Antibody Fv design against a Rokubacteria UPF0033 protein

The binder covered a largely hydrophobic surface formed by two loops and the adjoining helices of a UPF0033 domain-containing protein from unclassified Candidatus Rokubacteria. One loop presented a leucine and a phenylalanine, the other a pair of aspartates and a proline. All structures and outcomes described here came from computation, and none was measured in an experiment.

Target sequence: MPLGTDRKIDCLGLFCPVPILRVRDAMRQMQPGQVLEMISDDPASPADMQGWAARSGHELLEIDRTGAAFRFVVRKSR

Starting Fv: VH: QVQLTESGPGLVAPSQSLSITCTVSGFSLTSYRVHWVRQPPGKGLEWLVVIYYNGATRYNSALKSRLSISKDNSKSQVFLKMNSLQTDDTAMYYCARLDYDDYWGQGTTLTVSS VL: DIELTQSPATLSVTPGDSVSLSCRASQSIFGFLHWYQQKSHESPRLLIKYATELVSGIPSRFSGSGSGTDFTLSINSVETEDFGMYFCQQAYKFPLTFGGGTKLEIK

Modelled complex:
């Protein structure tokens, strides 16, 4: 079990841009400093998450790959 | 201007293979994903497959064992192949760019008949 | 797979009537629903994206509403060019799926 994960959302099977939009919506309900984990298998998700994190100012801590799936760990900055 | 154009064999016998080509213009295949969708006569639309700008693919699982998709970015062409054709594969086949703005080809008819 | 159920299957109307077409999803797709028009022997034409967003160049008599599982396409004062098939499509989850369609025909 990863330590420090405050929210988990499962985006397996979801079509781009749905995973990024779910991350954005979840972040609105979180406090600064909290950590969100998201799992997706849409091929566009790694590039989308990197772009979104850069524009939003939230910190993308990890991108891990397991087969066709990607695991993202993001810290809310504000 | 964005255009997609399908070309295929028209008539094919059962058990044979289909190969249809989508030629695109007005955009790069390295920037946009392209979908294939079919429509049997008088029926609704069925999504088949998508190929992403980086070559990654996602297939409709009901047809995955019979479908393959590939592309040639430099020729602006996307290729759909389908094996083991049956009469119920008779349909109009479209390629489409289904992102923020939709663009559809005019379609190409495939008839599977003995 | 997410099933989209459109109703009614056929609407027979006179030009000038206002109509509403229904699309119901088998699970929540939030707002990830698109509406298409298809005339005989033509490719689908996108009318409404993301449930409510009118596509550039589409007449303002078309509008979309709904979220979650229940969606509506409305046509205010149908014109003769509007007759044809209408499909909803979900863009939430693989595989992408379409509704069975509603035929809008002249009475």
């Amino acid at each position: 079990m990863p330590l420090g994960t405050d929210r988990k959302i499962d985006c397996l099977g979801l079509f781009c841009p749905v995973p990024i939009l779910r991350v954005r919506d979840a972040m609105r309900q979180m406090q600064p400093g909290q950590v969100l984990e998201m799992i997706s298998d849409d091929p566009a998700s790694p590039a989308d998450m990197q772009g979104w994190a850069a524009r939003s100012g939230h910190e993308l801590l990890e991108i891990d790959r397991t087969g066709a799936a990607f695991r993202f760990v993001v810290r809310k900055s504000r | 201007q964005v255009q997609l154009t399908e070309s295929g064999p028209g008539l094919v016998a059962p058990s044979q293979s289909l190969s249809i080509t989508c030629t695109v213009s007005g955009f790069s295949l390295t920037s946009y994903r392209v979908h294939w969708v079919r429509q049997p006569p008088g029926k609704g639309l069925e999504w088949l497959v998508v190929i992403y700008y980086n070559g990654a693919t996602r297939y409709n699982s009901a047809l995955k064992s019979r479908l393959s998709i590939s592309k040639d970015n430099s020729k602006s062409q996307v290729f759909l192949k389908m094996n083991s054709l049956q009469t119920d594969d008779t349909a109009m086949y479209y390629c489409a760019r289904l992102d923020y703005d939709d663009y559809w080809g005019q379609g190409t008819t495939l008839t599977v008949s003995s | 797979d997410i099933e989209l159920t459109q109703s009614p299957a056929t609407l027979s109307v006179t030009p000038g009537d206002s109509v509403s077409l229904s699309c119901r999803a088998s699970q929540s797709i939030f707002g990830f629903l698109h509406w298409y028009q298809q005339k005989s022997h033509e490719s689908p034409r996108l009318l409404i994206k993301y449930a409510t967003e009118l596509v550039s160049g589409i007449p303002s008599r078309f509008s979309g509403s709904g979220s979650g599982t229940d969606f509506t396409l409305s046509i205010n004062s149908v014109e003769t060019e509007d007759f044809g098939m209408y499909f909803c499509q979900q863009a939430y989850k693989f595989p992408l799926t379409f509704g069975g369609g509603t035929k809008l025909e002249i009475k």

HC and LC mark the binder's heavy and light chains, each numbered sequentially rather than by an antibody scheme. At the start, target Phe15 lay among HC Arg33 and His35 and LC Ala91, Phe94 and Leu96. LC Phe32 and CDR-L3 together covered target Leu14, Val18 and Leu21, while CDR-H2 covered target Asp41 to Ala44.

Trial 1 combined HC Y52W and R58M with LC F32Y and Y92F, and scored far below the starting design. HC Tyr52 had hydrogen-bonded to target Asp42, and HC Arg58 to the backbone of target Asp41. The variant could not be placed reliably on the target. Losing those polar groups may have mattered, but the LC swaps beside target Val18 could also have contributed.

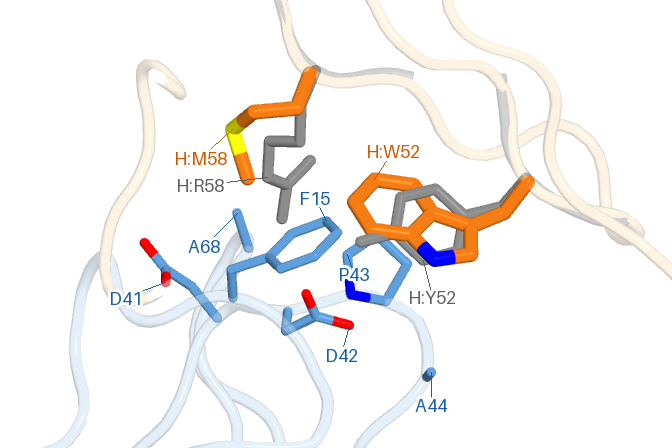
HC Y52W and R58M overlaid on the earlier pose, with old side chains in gray, new ones in orange, and target residues including Phe15, Asp41, Asp42 and Pro43 in blue. Only one of the repeated predictions is pictured each time, with dashes for its possible hydrogen bonds; the discussion ignores those that don't recur across predictions.

Trial 2 made HC R33L and L98M with LC V55E, and predicted affinity was much lower. Only HC Arg33 had been in steady contact, resting against target Phe15 and Cys16 and bonding to the latter's backbone. No dependable pose emerged to show which swap was responsible.

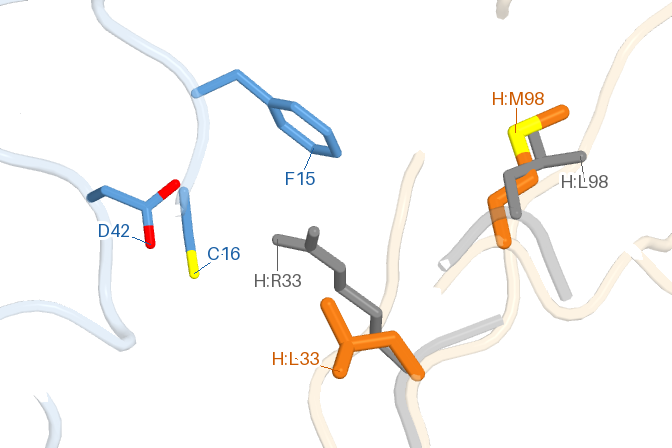
HC R33L and L98M overlaid on the earlier pose, near target Phe15, Cys16 and Asp42.

Trial 3, LC K93R alone, ranked higher than the start and became the running best. The lysine in CDR-L3 had lain against target Leu14. Arginine kept that contact and added a hydrogen bond to the backbone of target Leu12, probably because its guanidinium group offered longer reach and more donors.

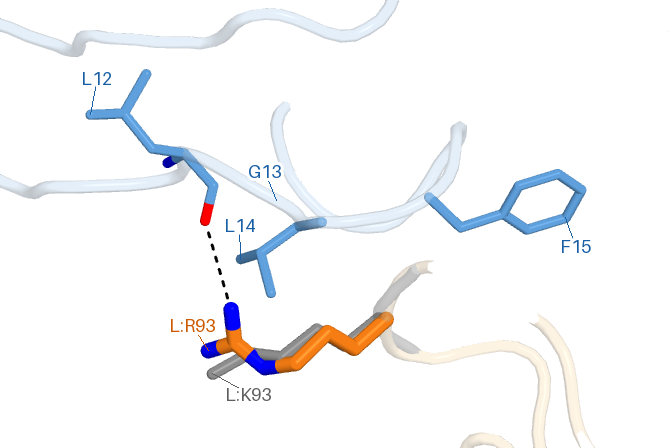
LC K93R beside target Leu12, Gly13, Leu14 and Phe15.

Trial 4 introduced HC G55D with LC A91G and F94S, giving a better predicted binder, and all three swaps were carried forward. LC Ser94 kept the backbone hydrogen bond to target Gly13 and the contact with Phe15, but gave up Leu14. LC Gly91 only grazed target Phe15 and Val18, and HC position 55 stayed out of contact. HC Trp47 and Val50 now met target Phe15, while the HC Arg58 backbone bond moved from target Asp41 to Leu14. Smaller CDR-L3 side chains may have let the target's ring settle toward the HC, though no swap was tested separately.

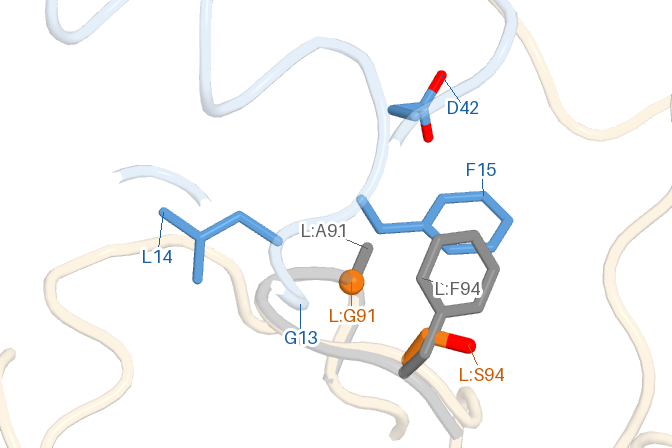
LC F94S and A91G with target Gly13, Leu14, Phe15 and Asp42.

Trial 5 tested HC R33L by itself and ranked about level with the running best, which was retained. Leucine lost the backbone bond to target Cys16 and only brushed that residue and Phe15. HC Trp47 and LC Ser94 also came away from target Phe15. The arginine's hydrogen bond therefore seemed dispensable in this setting.

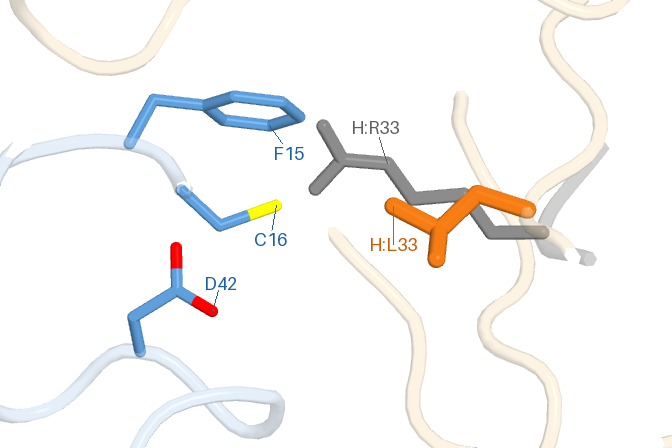
HC R33L with target Phe15, Cys16 and Asp42.

In trial 6, HC R33F and Y52I with LC G91F and Y92L made a much poorer predicted binder. Its position on the target was uncertain, so the new contacts were unknown. The added rings may have crowded the space around target Phe15, and isoleucine could not supply the hydroxyl that HC Tyr52 had offered target Asp42.

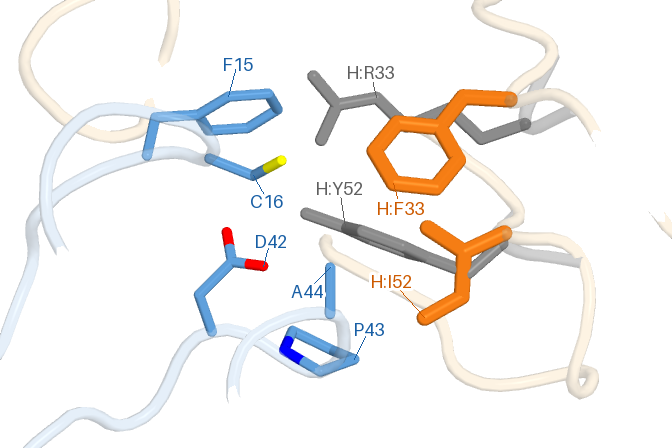
HC Y52I and R33F superimposed on the earlier pose, with target Phe15, Cys16 and Asp42 to Ala44.

Trial 7 brought together HC R33L and D101E with LC F30D and S94T, and scored above the running best, which it replaced. In CDR-L1, LC Phe30 had made no lasting contact, whereas Asp30 formed a salt bridge with Arg22 on a target helix. HC Leu33 and LC Thr94 both sat against target Phe15, without their predecessors' backbone bonds to target Cys16 and Gly13. HC Glu101 remained off the interface.

Elsewhere, HC Tyr53 reached target Ala47 and bonded to the backbone of Ala44, and HC Asn54 bonded to that of target Pro43. HC Trp47 and Val50 left target Phe15, and HC Arg58 lost its bond to target Leu14. Since HC R33L alone had been neutral, the new charge pair and closer CDR-H2 fit were plausible sources of the gain, but the four swaps were judged and kept as a set.

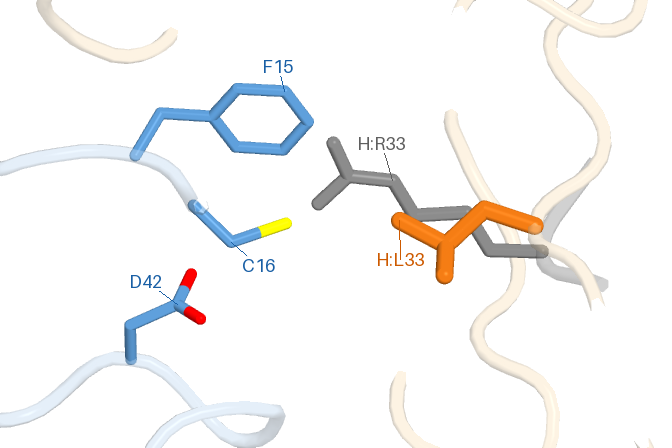
HC R33L next to target Phe15, Cys16 and Asp42.

Trial 8 paired HC Y52W and A56M with LC D30Y and Y92W, and ranked far lower. In the running best, HC Tyr52 and Ala56 lay against target Pro43, while LC Asp30 and Tyr92 both engaged target Arg22, the tyrosine through a hydrogen bond. The variant had no trustworthy pose. Extra bulk at both sites and loss of the salt bridge were possible causes.

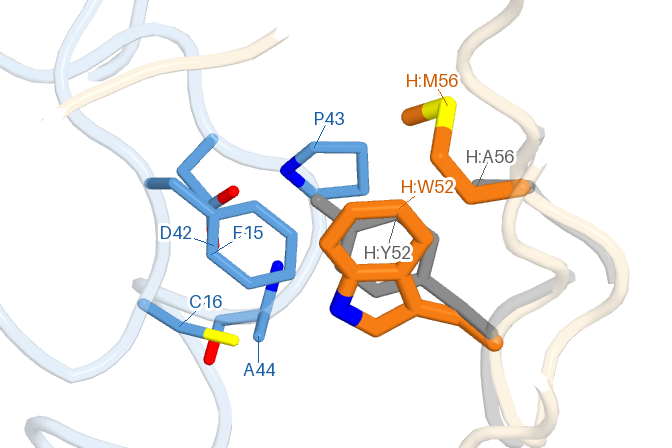
HC Y52W and A56M overlaid on the earlier pose, near target Phe15, Cys16 and Asp42 to Ala44.

With LC Y92R in trial 9, predicted affinity was far lower. Arginine preserved the contact with target Leu14 and the backbone bond with Phe15, but lost the packing against Val18. It also put a positive charge near target Arg22 where there had been a hydrogen bond, and neighbouring LC Arg93 let go of the target Leu12 backbone. Charge repulsion and poorer hydrophobic cover probably both contributed.

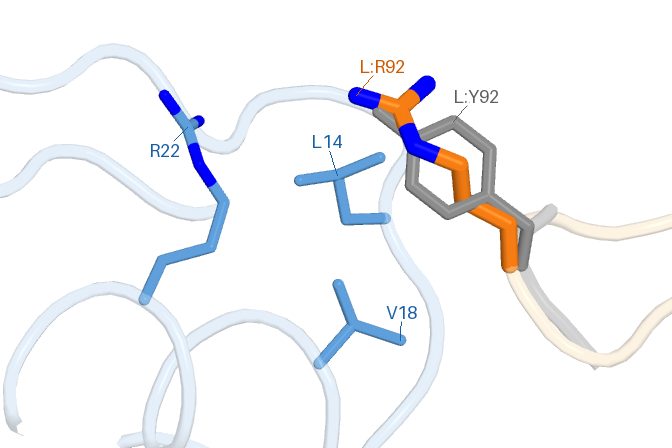
LC Y92R with target Leu14, Val18 and Arg22.

Trial 10, the single swap HC L33Y, scored far below the running best. Tyrosine touched target Cys16 as well as Phe15, HC Arg58 gained a salt bridge with target Asp41, and LC Thr94 gained a backbone bond with target Gly13. However, HC Tyr53 lost its bond to target Ala44 and its contact with Ala47, and HC Arg58 left target Pro43. The large ring may have displaced CDR-H2 at a cost that the new contacts did not repay.

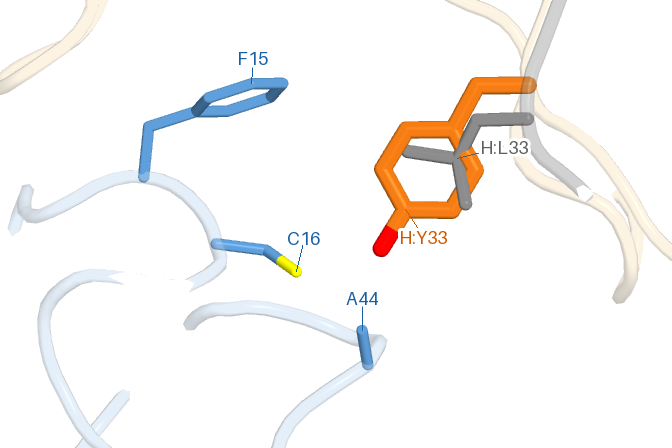
HC L33Y with target Phe15, Cys16 and Ala44.

Trial 11 made HC Y52K and yielded a far poorer predicted binder. The tyrosine had lain along target Asp42, Pro43 and Ala44 while hydrogen-bonding to the aspartate. Lysine could in principle pair with that acid, yet no reliable complex was predicted. This suggested that a complementary charge was no substitute for the ring and its hydroxyl.

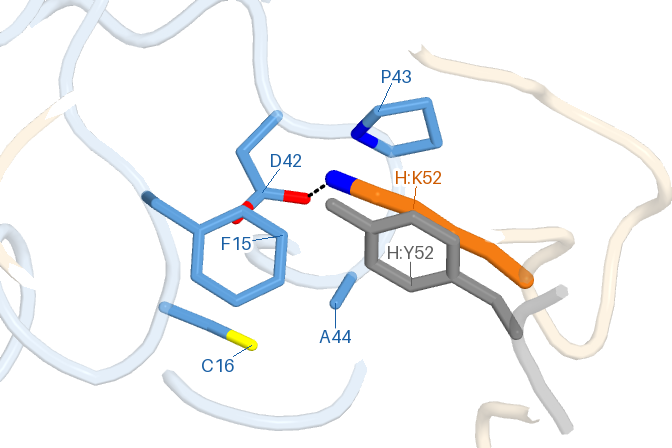
HC Y52K superimposed on the earlier pose, beside target Phe15, Cys16 and Asp42 to Ala44.

Trial 12 combined HC L33S, Y100D and E101D with LC G91A, and ranked much lower. HC Ser33 no longer reached target Phe15, and HC Tyr53 again lost its bond to target Ala44 and its contact with Ala47, although LC Thr94 gained the backbone bond to target Gly13. LC Ala91 skimmed the target as glycine had, and the two CDR-H3 positions had no stable contact before or after. Reduced packing around target Phe15 was a reasonable explanation, though indirect effects of the other swaps remained possible.

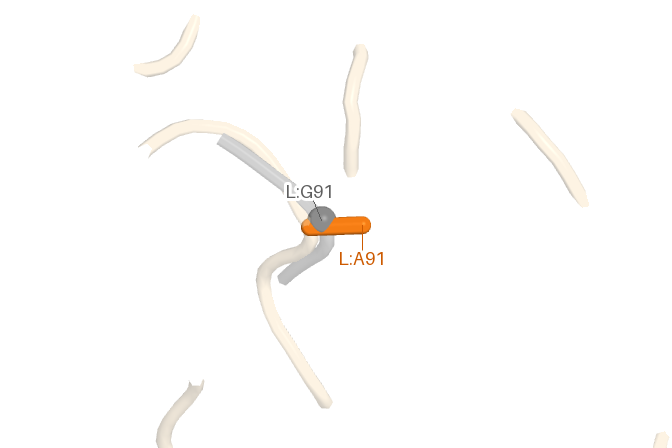
LC G91A, with no target residue near enough to be drawn.

After HC L33N and N54G with LC Y92L in trial 13, predicted affinity was lower. HC Asn33 left target Phe15 and only grazed Cys16, and HC Gly54 lost the bond to the target Pro43 backbone. LC Leu92 still covered target Leu14 and Val18 and kept its backbone bond, but could not hydrogen-bond to target Arg22. HC Tyr52 gained contact with target Phe15, while LC Arg93 lost its bond to target Leu12. The hydrophobic packing retained at LC position 92 may have kept the drop smaller than in trial 9.

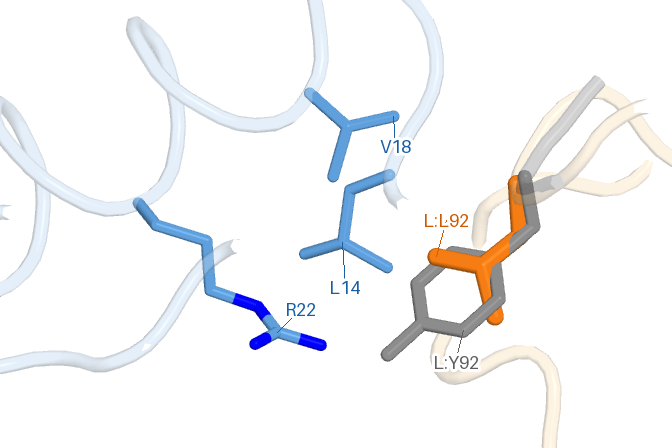
LC Y92L beside target Leu14, Val18 and Arg22.

Trial 14, HC L33S and E101D with LC R93K and T94F, scored far below the running best. It removed the HC leucine next to target Phe15 and the LC arginine that reached target Leu12, and the variant could not be positioned with confidence. Every swap but HC L33S restored a starting residue, so either the serine or the changed surroundings may have been responsible.

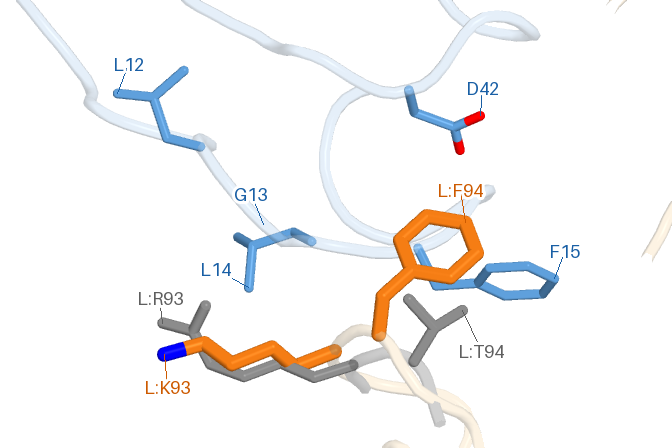
LC R93K and T94F with target Leu12 to Phe15 and Asp42.

Trial 15 applied LC D30Y, Y92N, R93S and T94M, producing a much poorer predicted binder. The replaced side chains had engaged target Leu12, Leu14, Phe15, Val18 and Arg22, so much of the LC interface changed at once. Without a credible pose, the loss could not be traced to any one swap.

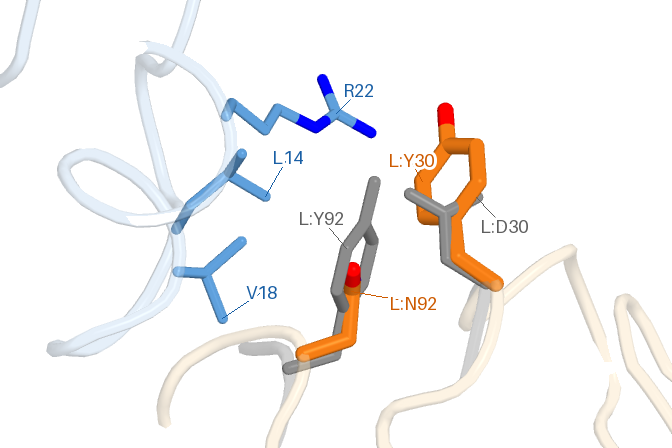
LC Y92N and D30Y overlaid on the earlier pose, near target Leu14, Val18 and Arg22.

The best design overall came from trial 7. It ranked far higher than the start and had a confidently predicted interface. Relative to the start, it carried HC R33L, G55D and D101E and LC F30D, A91G, K93R and F94T.

Final Fv: VH: QVQLTESGPGLVAPSQSLSITCTVSGFSLTSYLVHWVRQPPGKGLEWLVVIYYNDATRYNSALKSRLSISKDNSKSQVFLKMNSLQTDDTAMYYCARLDYEDYWGQGTTLTVSS VL: DIELTQSPATLSVTPGDSVSLSCRASQSIDGFLHWYQQKSHESPRLLIKYATELVSGIPSRFSGSGSGTDFTLSINSVETEDFGMYFCQQGYRTPLTFGGGTKLEIK

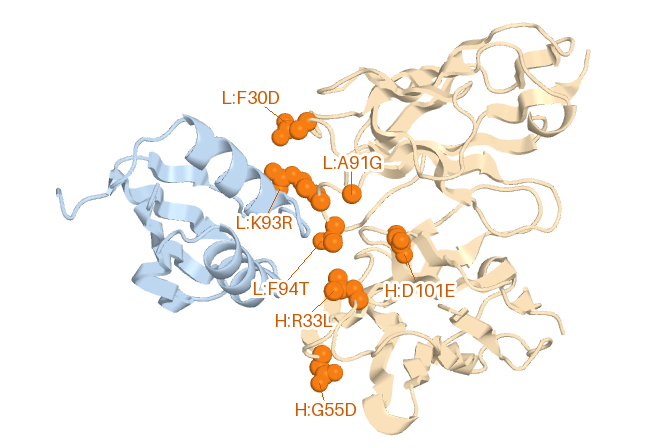
The whole final complex, with the target in pale blue, the binder in pale orange and side chains that differ from the start as orange spheres.

The predictions favored an uncrowded pocket for target Phe15, lined by HC Leu33 and His35 and LC Thr94 and Leu96. At HC position 33, leucine and arginine were comparable, tyrosine ranked far lower, and small polar residues appeared only in lower-ranking combinations. Along target Asp41 to Ala47, the favored design kept HC Tyr52 for its ring and hydroxyl and a small HC Ala56, with HC Tyr53, Asn54 and Arg58 bonding to the target backbone.

On the other side, the predictions favored LC Arg93 reaching the target Leu12 backbone, aromatic cover of target Val18 by LC Phe32 and Tyr92, and an acidic LC Asp30 facing target Arg22. Support for that aspartate, and for small residues at LC positions 91 and 94, came only from grouped swaps. The changes to avoid were a positive charge near target Arg22, replacement of HC Tyr52, and several bulky substitutions at once around target Phe15 and Pro43.